# Substitutions in a minibinder against a DUF3024 domain-containing protein

Target, a DUF3024 domain-containing protein from Oceanospirillales: MDKKISANPALLSLSEVASDAHLRIQQDFADINPVIGVMQGMRRMGIPADVMSIDCLQTRKRILIVLHDEHPGLIQYQYTFIDQDPGDDYQAVKNTDFNADVLYHWISEYFMK

Starting minibinder, 74 residues: MKEVTLELKDIKETLRKNTKLPEEIIELIEEIALRFLTKSDGIEATLLVYPVPSVIAPNGEPALALDFIFIYKN

Folding the sequences together gives this model.
């Protein structure tokens, strides 16, 4: 069995994008302090995926991002809430179209409503 | 839930001292935290660690969840 949890390049690449977007959000919006979570629970359940959550504690809104090993060219995501089970309504974007500017807009548009 | 404040130096030692996380998880946290800490004007991040033995996955195994809080400093 080949585990690459500590060296998963997709998760580290997502973390790089998230850190850039987070910095820009902090600079532009003094009231928003997104909480970034990384969840390894799917892998323990045998689902080959990593999950990142981006949370607004003030509004309880959550952006859930799933990186599935069998779909390495896709970033799957969903707009949801911190205290809710995620639904079936995942959207997708190609990883070649995903960057800090895209994530910045997801955060600013969803958290500002 | 456990709050652990991380600085650029001694991230792994801080995690070892204040948590019971496996070493491979500590290394993952360090890699992720470095990306945020090296870009922030602030000099620290607050890590919330949920020791998820209280969360049971559908297969009956405990699951881990990690949260990061990045504090912007003036």
């Amino acid at each position: 069995m080949d585990k690459k949890i500590s060296a998963n390049p997709a998760l580290l690449s997502l973390s790089e994008v998230a850190s850039d977007a987070h910095l820009r959000i902090q600079q532009d919006f003094a009231d928003i302090n997104p909480v970034i979570g990384v969840m390894q629970g799917m892998r323990r359940m045998g689902i080959p995926a990593d999950v990142m959550s981006i949370d607004c504690l003030q509004t309880r809104k959550r952006i859930l991002i799933v990186l599935h090993d069998e779909h390495p060219g896709l970033i799957q995501y969903q707009y949801t809430f911190i205290d809710q089970d995620p639904g079936d309504d995942y959207q997708a974007v190609k990883n070649t179209d995903f960057n800090a500017d895209v994530l910045y807009h997801w955060i600013s548009e969803y958290f500002m409503k | 839930m456990k709050e652990v404040t991380l600085e650029l130096k001694d991230i792994k030692e801080t995690l070892r001292k204040n948590t019971k996380l496996p070493e491979e998880i500590i290394e993952l946290i360090e890699e992720i935290a470095l990306r945020f800490l090296t870009k922030s004007d602030g000099i620290e991040a607050t890590l919330l660690v949920y020791p998820v033995p209280s969360v049971i996955a559908p297969n009956g195994e405990p699951a881990l969840a990690l949260d990061f809080i990045f504090i912007y400093k003036n």

The site pairs a target helix, which carries L11, L12, S19 and the acidic E16 and D20, with a target strand that includes V35, I36 and V38. The binder lays helix 2 against the target helix and joins strand 3 to the target strand through backbone hydrogen bonds. All structures and effects come from computed models and their interface scoring, and none is confirmed by experiment.

## 1. A57M/L66E/D67R

In the starting binder, loop residue A57 has no stable target contact. On strand 3, L66 pairs with the backbone of target V38, and D67 grazes target I36, G37 and S53.

Predicted binding is essentially unchanged, and the starting design remains the current lead. The pose shifts, with E66 pairing with the backbone of target Q40. R67 contacts target M39 and S53 and forms a salt bridge with D55, a gain that repulsion from nearby target R62 may offset.

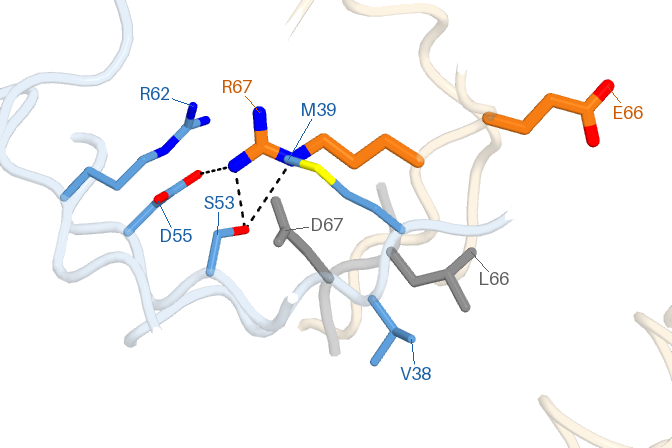
D67R and L66E near target V38, M39, D55 and R62, with the old binder laid onto the new pose (old side chains gray, new ones orange, target residues blue). Throughout, dashed lines are the polar contacts of just the one model drawn; some don't hold up in repeat predictions, and the text doesn't count them.

## 2. P58F/D67L/F68I

Binder loop residue P58 lightly touches target M45, and D67 makes only marginal contacts. F68 both pairs with and packs against target I36.

The variant scores below the current lead. It yields no reliable pose, so its contacts cannot be read and no single substitution can be blamed.

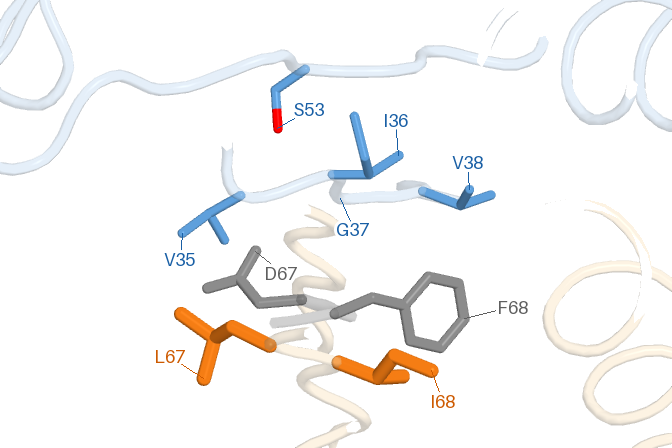
D67L and F68I laid onto the earlier pose, near target V35, I36, G37 and V38.

## 3. L66W

Binder L66, on strand 3, engages the target through a backbone hydrogen bond with V38.

Predicted binding is greatly improved, and this variant becomes the current lead. W66 lies against target Q40 and R44, and the backbone of binder L64 gains a hydrogen bond to R44. The strand pairing moves by two residues, so binder F68 now pairs with target V38 and binder F70 with target I36. The broad indole ring probably stabilizes this arrangement by covering the long glutamine and arginine side chains.

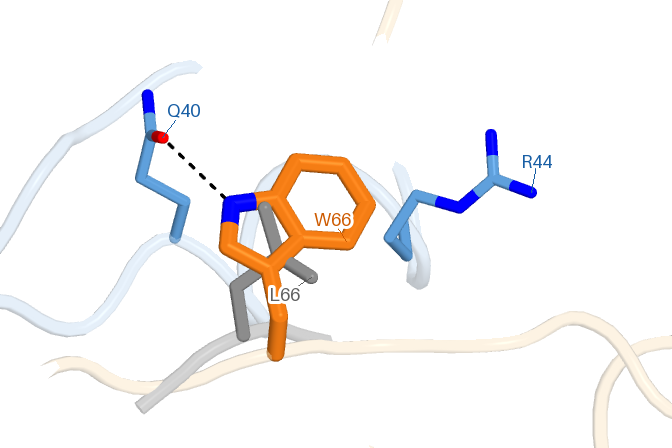
L66W beside target Q40 and R44, with the old binder laid onto the new pose.

## 4. F70M

In the current lead, F70 pairs with the backbone of target I36 and also packs against that residue.

The substitution is strongly disfavored by the calculation. M70 keeps the backbone bond but loses the packing, which suggests that a flexible thioether is a poor replacement for a rigid ring here.

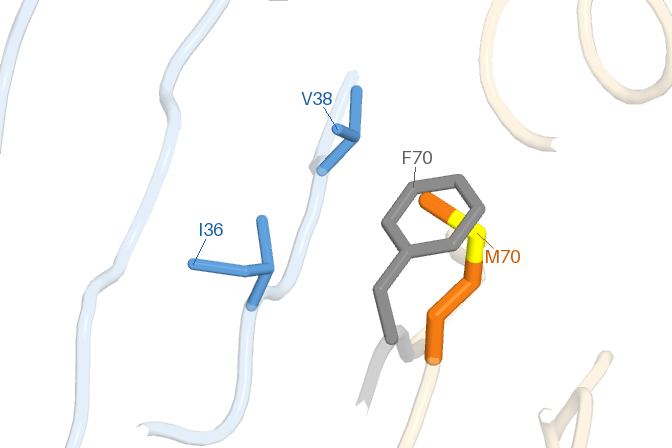
F70M with target I36 and V38.

## 5. L64D

Binder L64, on strand 3, hydrogen-bonds to target R44 through its backbone.

The variant underperforms the current lead in silico. Although aspartate can pair with arginine, D64 makes no lasting target contact, and binder Y72 loses its packing on target L23. Aspartate is a poor strand former and may disturb the local backbone.

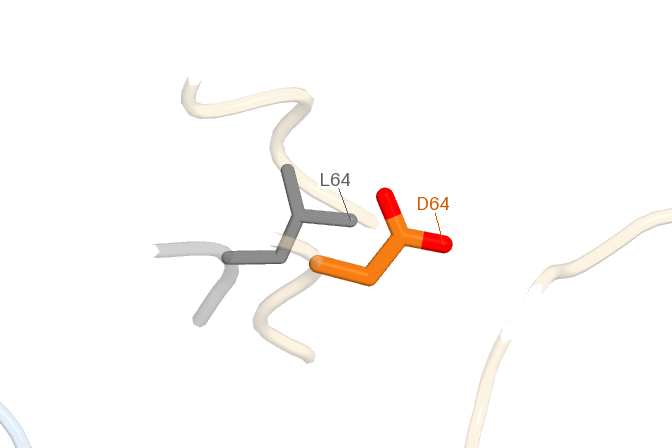
L64D, with no target residue close enough to be drawn.

## 6. E31D/K39E/F70V

On binder helix 2, E31 contacts target S6 and A7, while K39 forms salt bridges with target E16 and D20 and rests on S19 and L23. Binder F70 sits against target I36.

Predicted binding is sharply reduced, and the complex cannot be modelled with confidence. A glutamate facing two acidic residues is plausibly repelled, but losing the F70 ring or shortening E31 could also contribute.

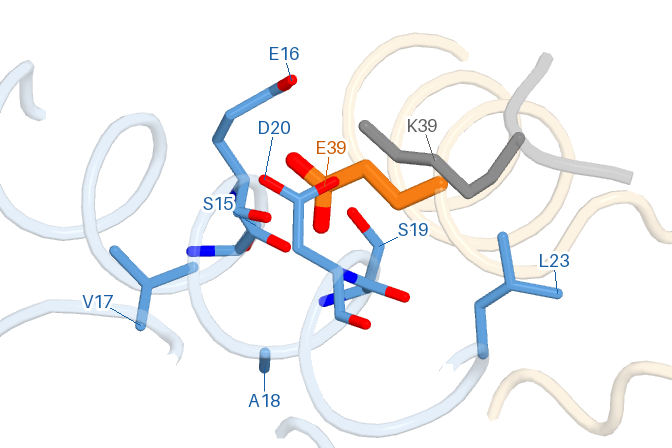
K39E laid onto the earlier pose, near target E16, S19, D20 and L23.

## 7. F36T/I43H/F68L

Binder F36, on helix 2, nestles among target S15, A18, S19 and I36. I43, on strand 2, grazes target H22, and F68 pairs with and packs against target V38.

This variant scores far below the current lead. T36 has only a backbone hydrogen bond to target S19, L68 keeps only its backbone pairing, and H43 has no persistent contact. Lost aromatic packing is a likely cause, although the substitutions are not tested separately.

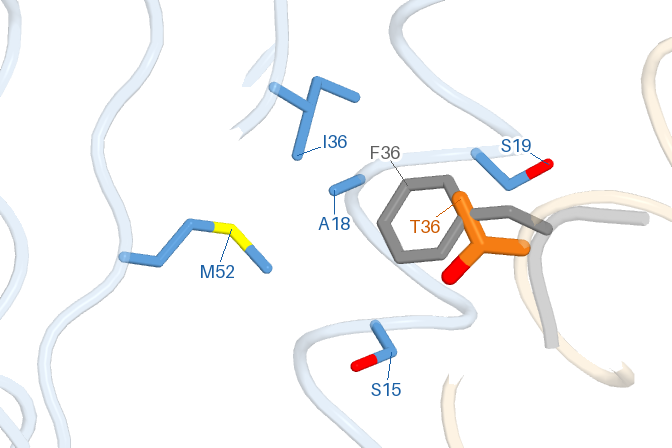
F36T with target S15, A18, S19 and I36.

## 8. L28W

Binder L28, on helix 2, rests against S6 and A7 near the target's N terminus.

The variant is expected to be a much weaker binder. W28 reaches more of the target, touching I5, S6, A7, L11 and Q40, so the contacts do not explain the loss. The ring may simply be too bulky to fit without strain.

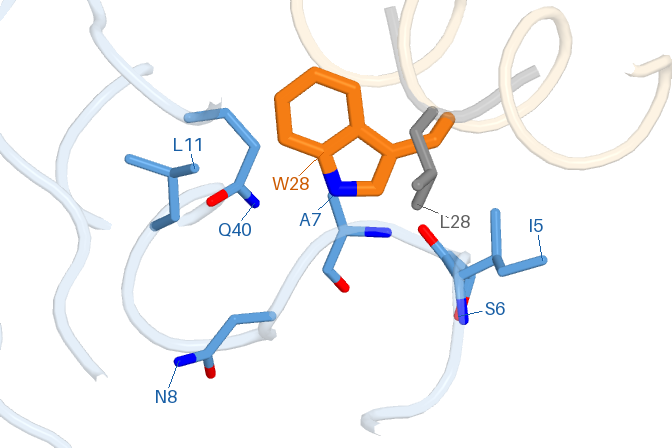
L28W with target I5, S6, A7, L11 and Q40.

## 9. E31W/R35G/I69E

Binder E31 contacts target S6 and A7. One helical turn away, R35 lies along target L12, S15 and E16 and forms a salt bridge with E16. Binder I69 skims target V35 and I36.

The calculation strongly disfavors this combination. W31 meets target L12 and E69 meets target V35, but G35 retains only a faint contact with target S19. Glycine removes the salt bridge and tends to destabilize helices, making it a plausible but unproven cause.

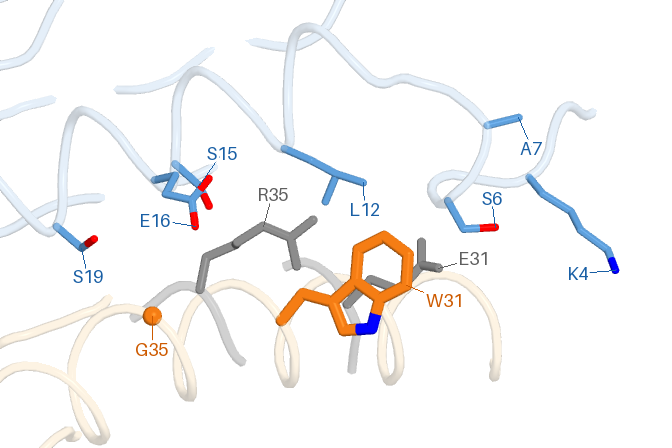
E31W and R35G with target S6, A7, L12, S15 and E16.

## 10. K39T

Binder K39 offers its positive charge to target E16 and D20 and packs against target S19 and L23.

Predicted binding is greatly reduced. T39 touches only target S19, and both salt bridges disappear. This single substitution suggests that the acidic patch calls for a long, positively charged side chain.

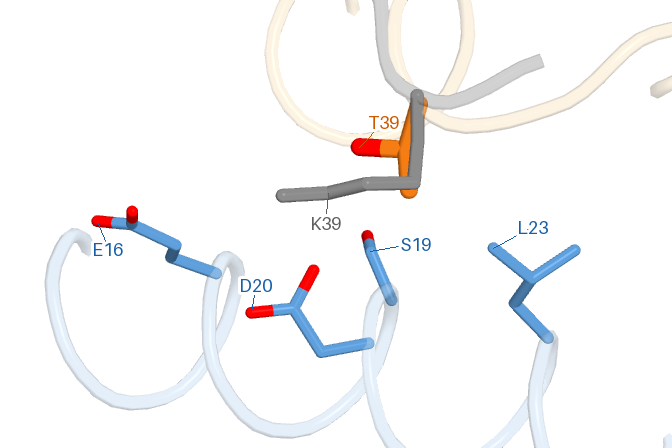
K39T with target E16, S19, D20 and L23.

## 11. Y50T

Binder Y50, on strand 2, makes a glancing contact with target G41.

The variant scores about level with the current lead and is not carried forward. T50 has no stable target contact, consistent with a peripheral position where the ring adds little.

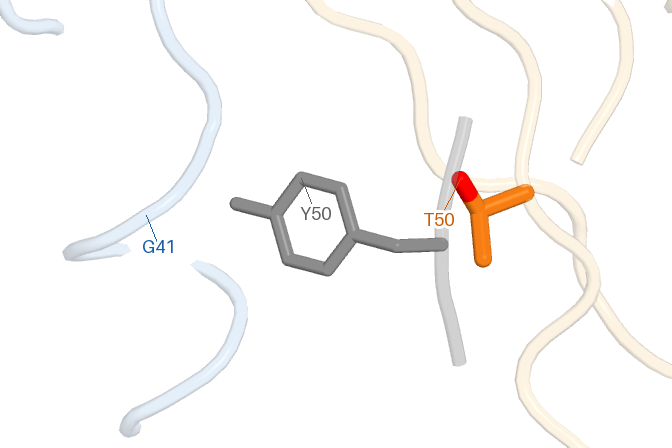
Y50T near target G41.

## 12. L64D/W66T/Y72V

Along binder strand 3, the L64 backbone bonds to target R44, and W66 covers target Q40 and R44. Y72 packs against target H22, L23 and Q26, with a backbone bond to N33.

The variant underperforms in silico. D64 loses contact, T66 only brushes the target, and V72 keeps target H22 and N33 but not L23 or Q26. The smaller side chains probably bury less surface, but L64D is disfavored alone, so the cost of removing either ring is unresolved.

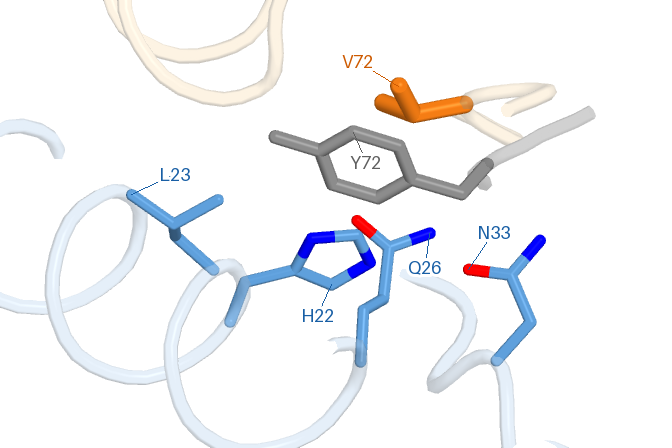
Y72V with target H22, L23, Q26 and N33.

## 13. I25D/S54G/I71R

Neither I25, on binder helix 2, nor S54, in a binder loop, has a steady partner on the target. I71, on strand 3, packs against target N33 and V35.

Predicted binding is improved, and all three substitutions join L66W in the current lead. D25 forms a salt bridge with target R44, which also gains packing from binder V52. G54 makes no lasting contact, and R71 keeps only target V35. The new charge pair is the most plausible source of the gain.

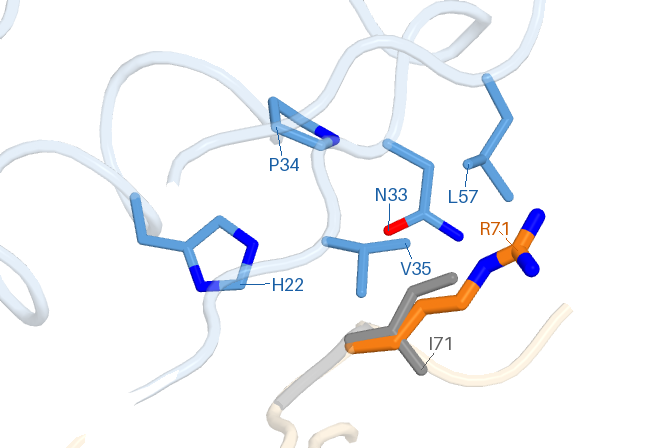
I71R near target N33, P34, V35 and L57.

## 14. R35Q/K39I/I69E

Binder R35 forms a salt bridge with target E16, and K39 does so with target E16 and D20. Binder I69 lightly touches the target strand from V35 to G37.

The variant is expected to be a weaker binder than the current lead. Q35 hydrogen-bonds to the backbone of target L12 and E16, I39 packs against target S19 and L23, and E69 meets target V35. These contacts apparently fail to replace the salt bridges, although I69E may carry its own cost.

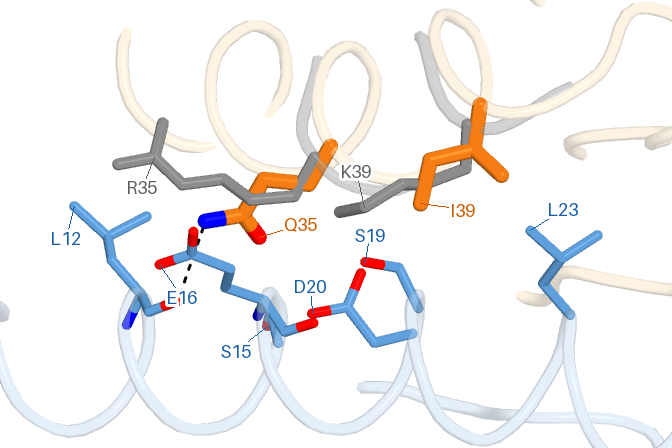
R35Q and K39I with target L12, E16, S19, D20 and L23.

## 15. R71I

Binder R71 rests on target V35. This substitution restores the original isoleucine while keeping D25 and G54.

Predicted binding is effectively unchanged, and the current lead retains R71. I71 regains packing on target N33 without evident benefit. The improvement in variant 13 therefore probably comes from I25D, S54G or both.

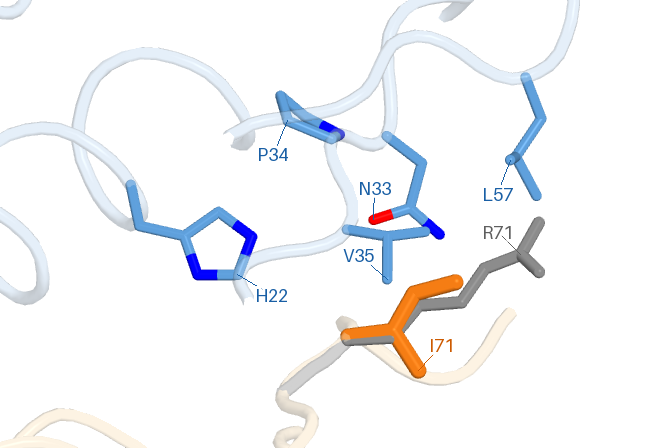
R71I near target N33, P34, V35 and L57.

## 16. F70Y

In the current lead, F70 pairs with the backbone of target I36. Tyrosine adds a hydroxyl to its ring.

The variant scores below the current lead. Y70 keeps the pairing and adds packing on target H22 and I36, while binder R35 loses its packing on target S15 and binder K39 its hydrogen bond to target S19. Accommodating the hydroxyl may disturb the fit of helix 2.

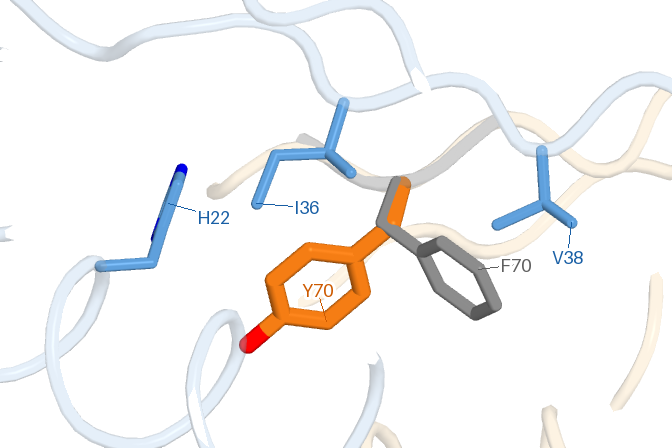
F70Y with target H22, I36 and V38.

## The best design and what the predictions favor

The best design is variant 13, which carries I25D/S54G/L66W/I71R. It scores far above the starting design and has a confidently predicted interface.

Final sequence: MKEVTLELKDIKETLRKNTKLPEEDIELIEEIALRFLTKSDGIEATLLVYPVPGVIAPNGEPALAWDFIFRYKN

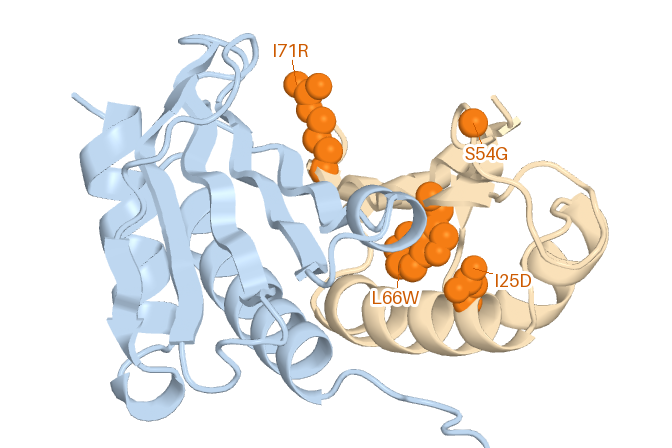
The final complex, with the target pale blue, the binder pale orange and side chains that differ from the start as orange spheres.

Along the target strand, the predictions favor backbone pairing of binder positions 66, 68 and 70 with target Q40, V38 and I36. Tryptophan at 66 gives the clearest gain, and phenylalanine at 70 is preferred over both methionine and tyrosine. Binder F36, F68 and Y72 also appear worth keeping aromatic, though that evidence comes only from combined substitutions.

The predictions also favor complementary charges. Binder K39 faces target E16 and D20, with less direct support for binder R35 beside target E16 and for an aspartate at binder position 25 opposite target R44. Binder positions 50 and 71 tolerate the alternatives tried.

The calculations argue against removing the positive charges that face the target helix, placing aspartate at binder position 64, or enlarging binder L28 to tryptophan. As L28W and F70Y show, a side chain that touches more of the target does not necessarily improve predicted binding.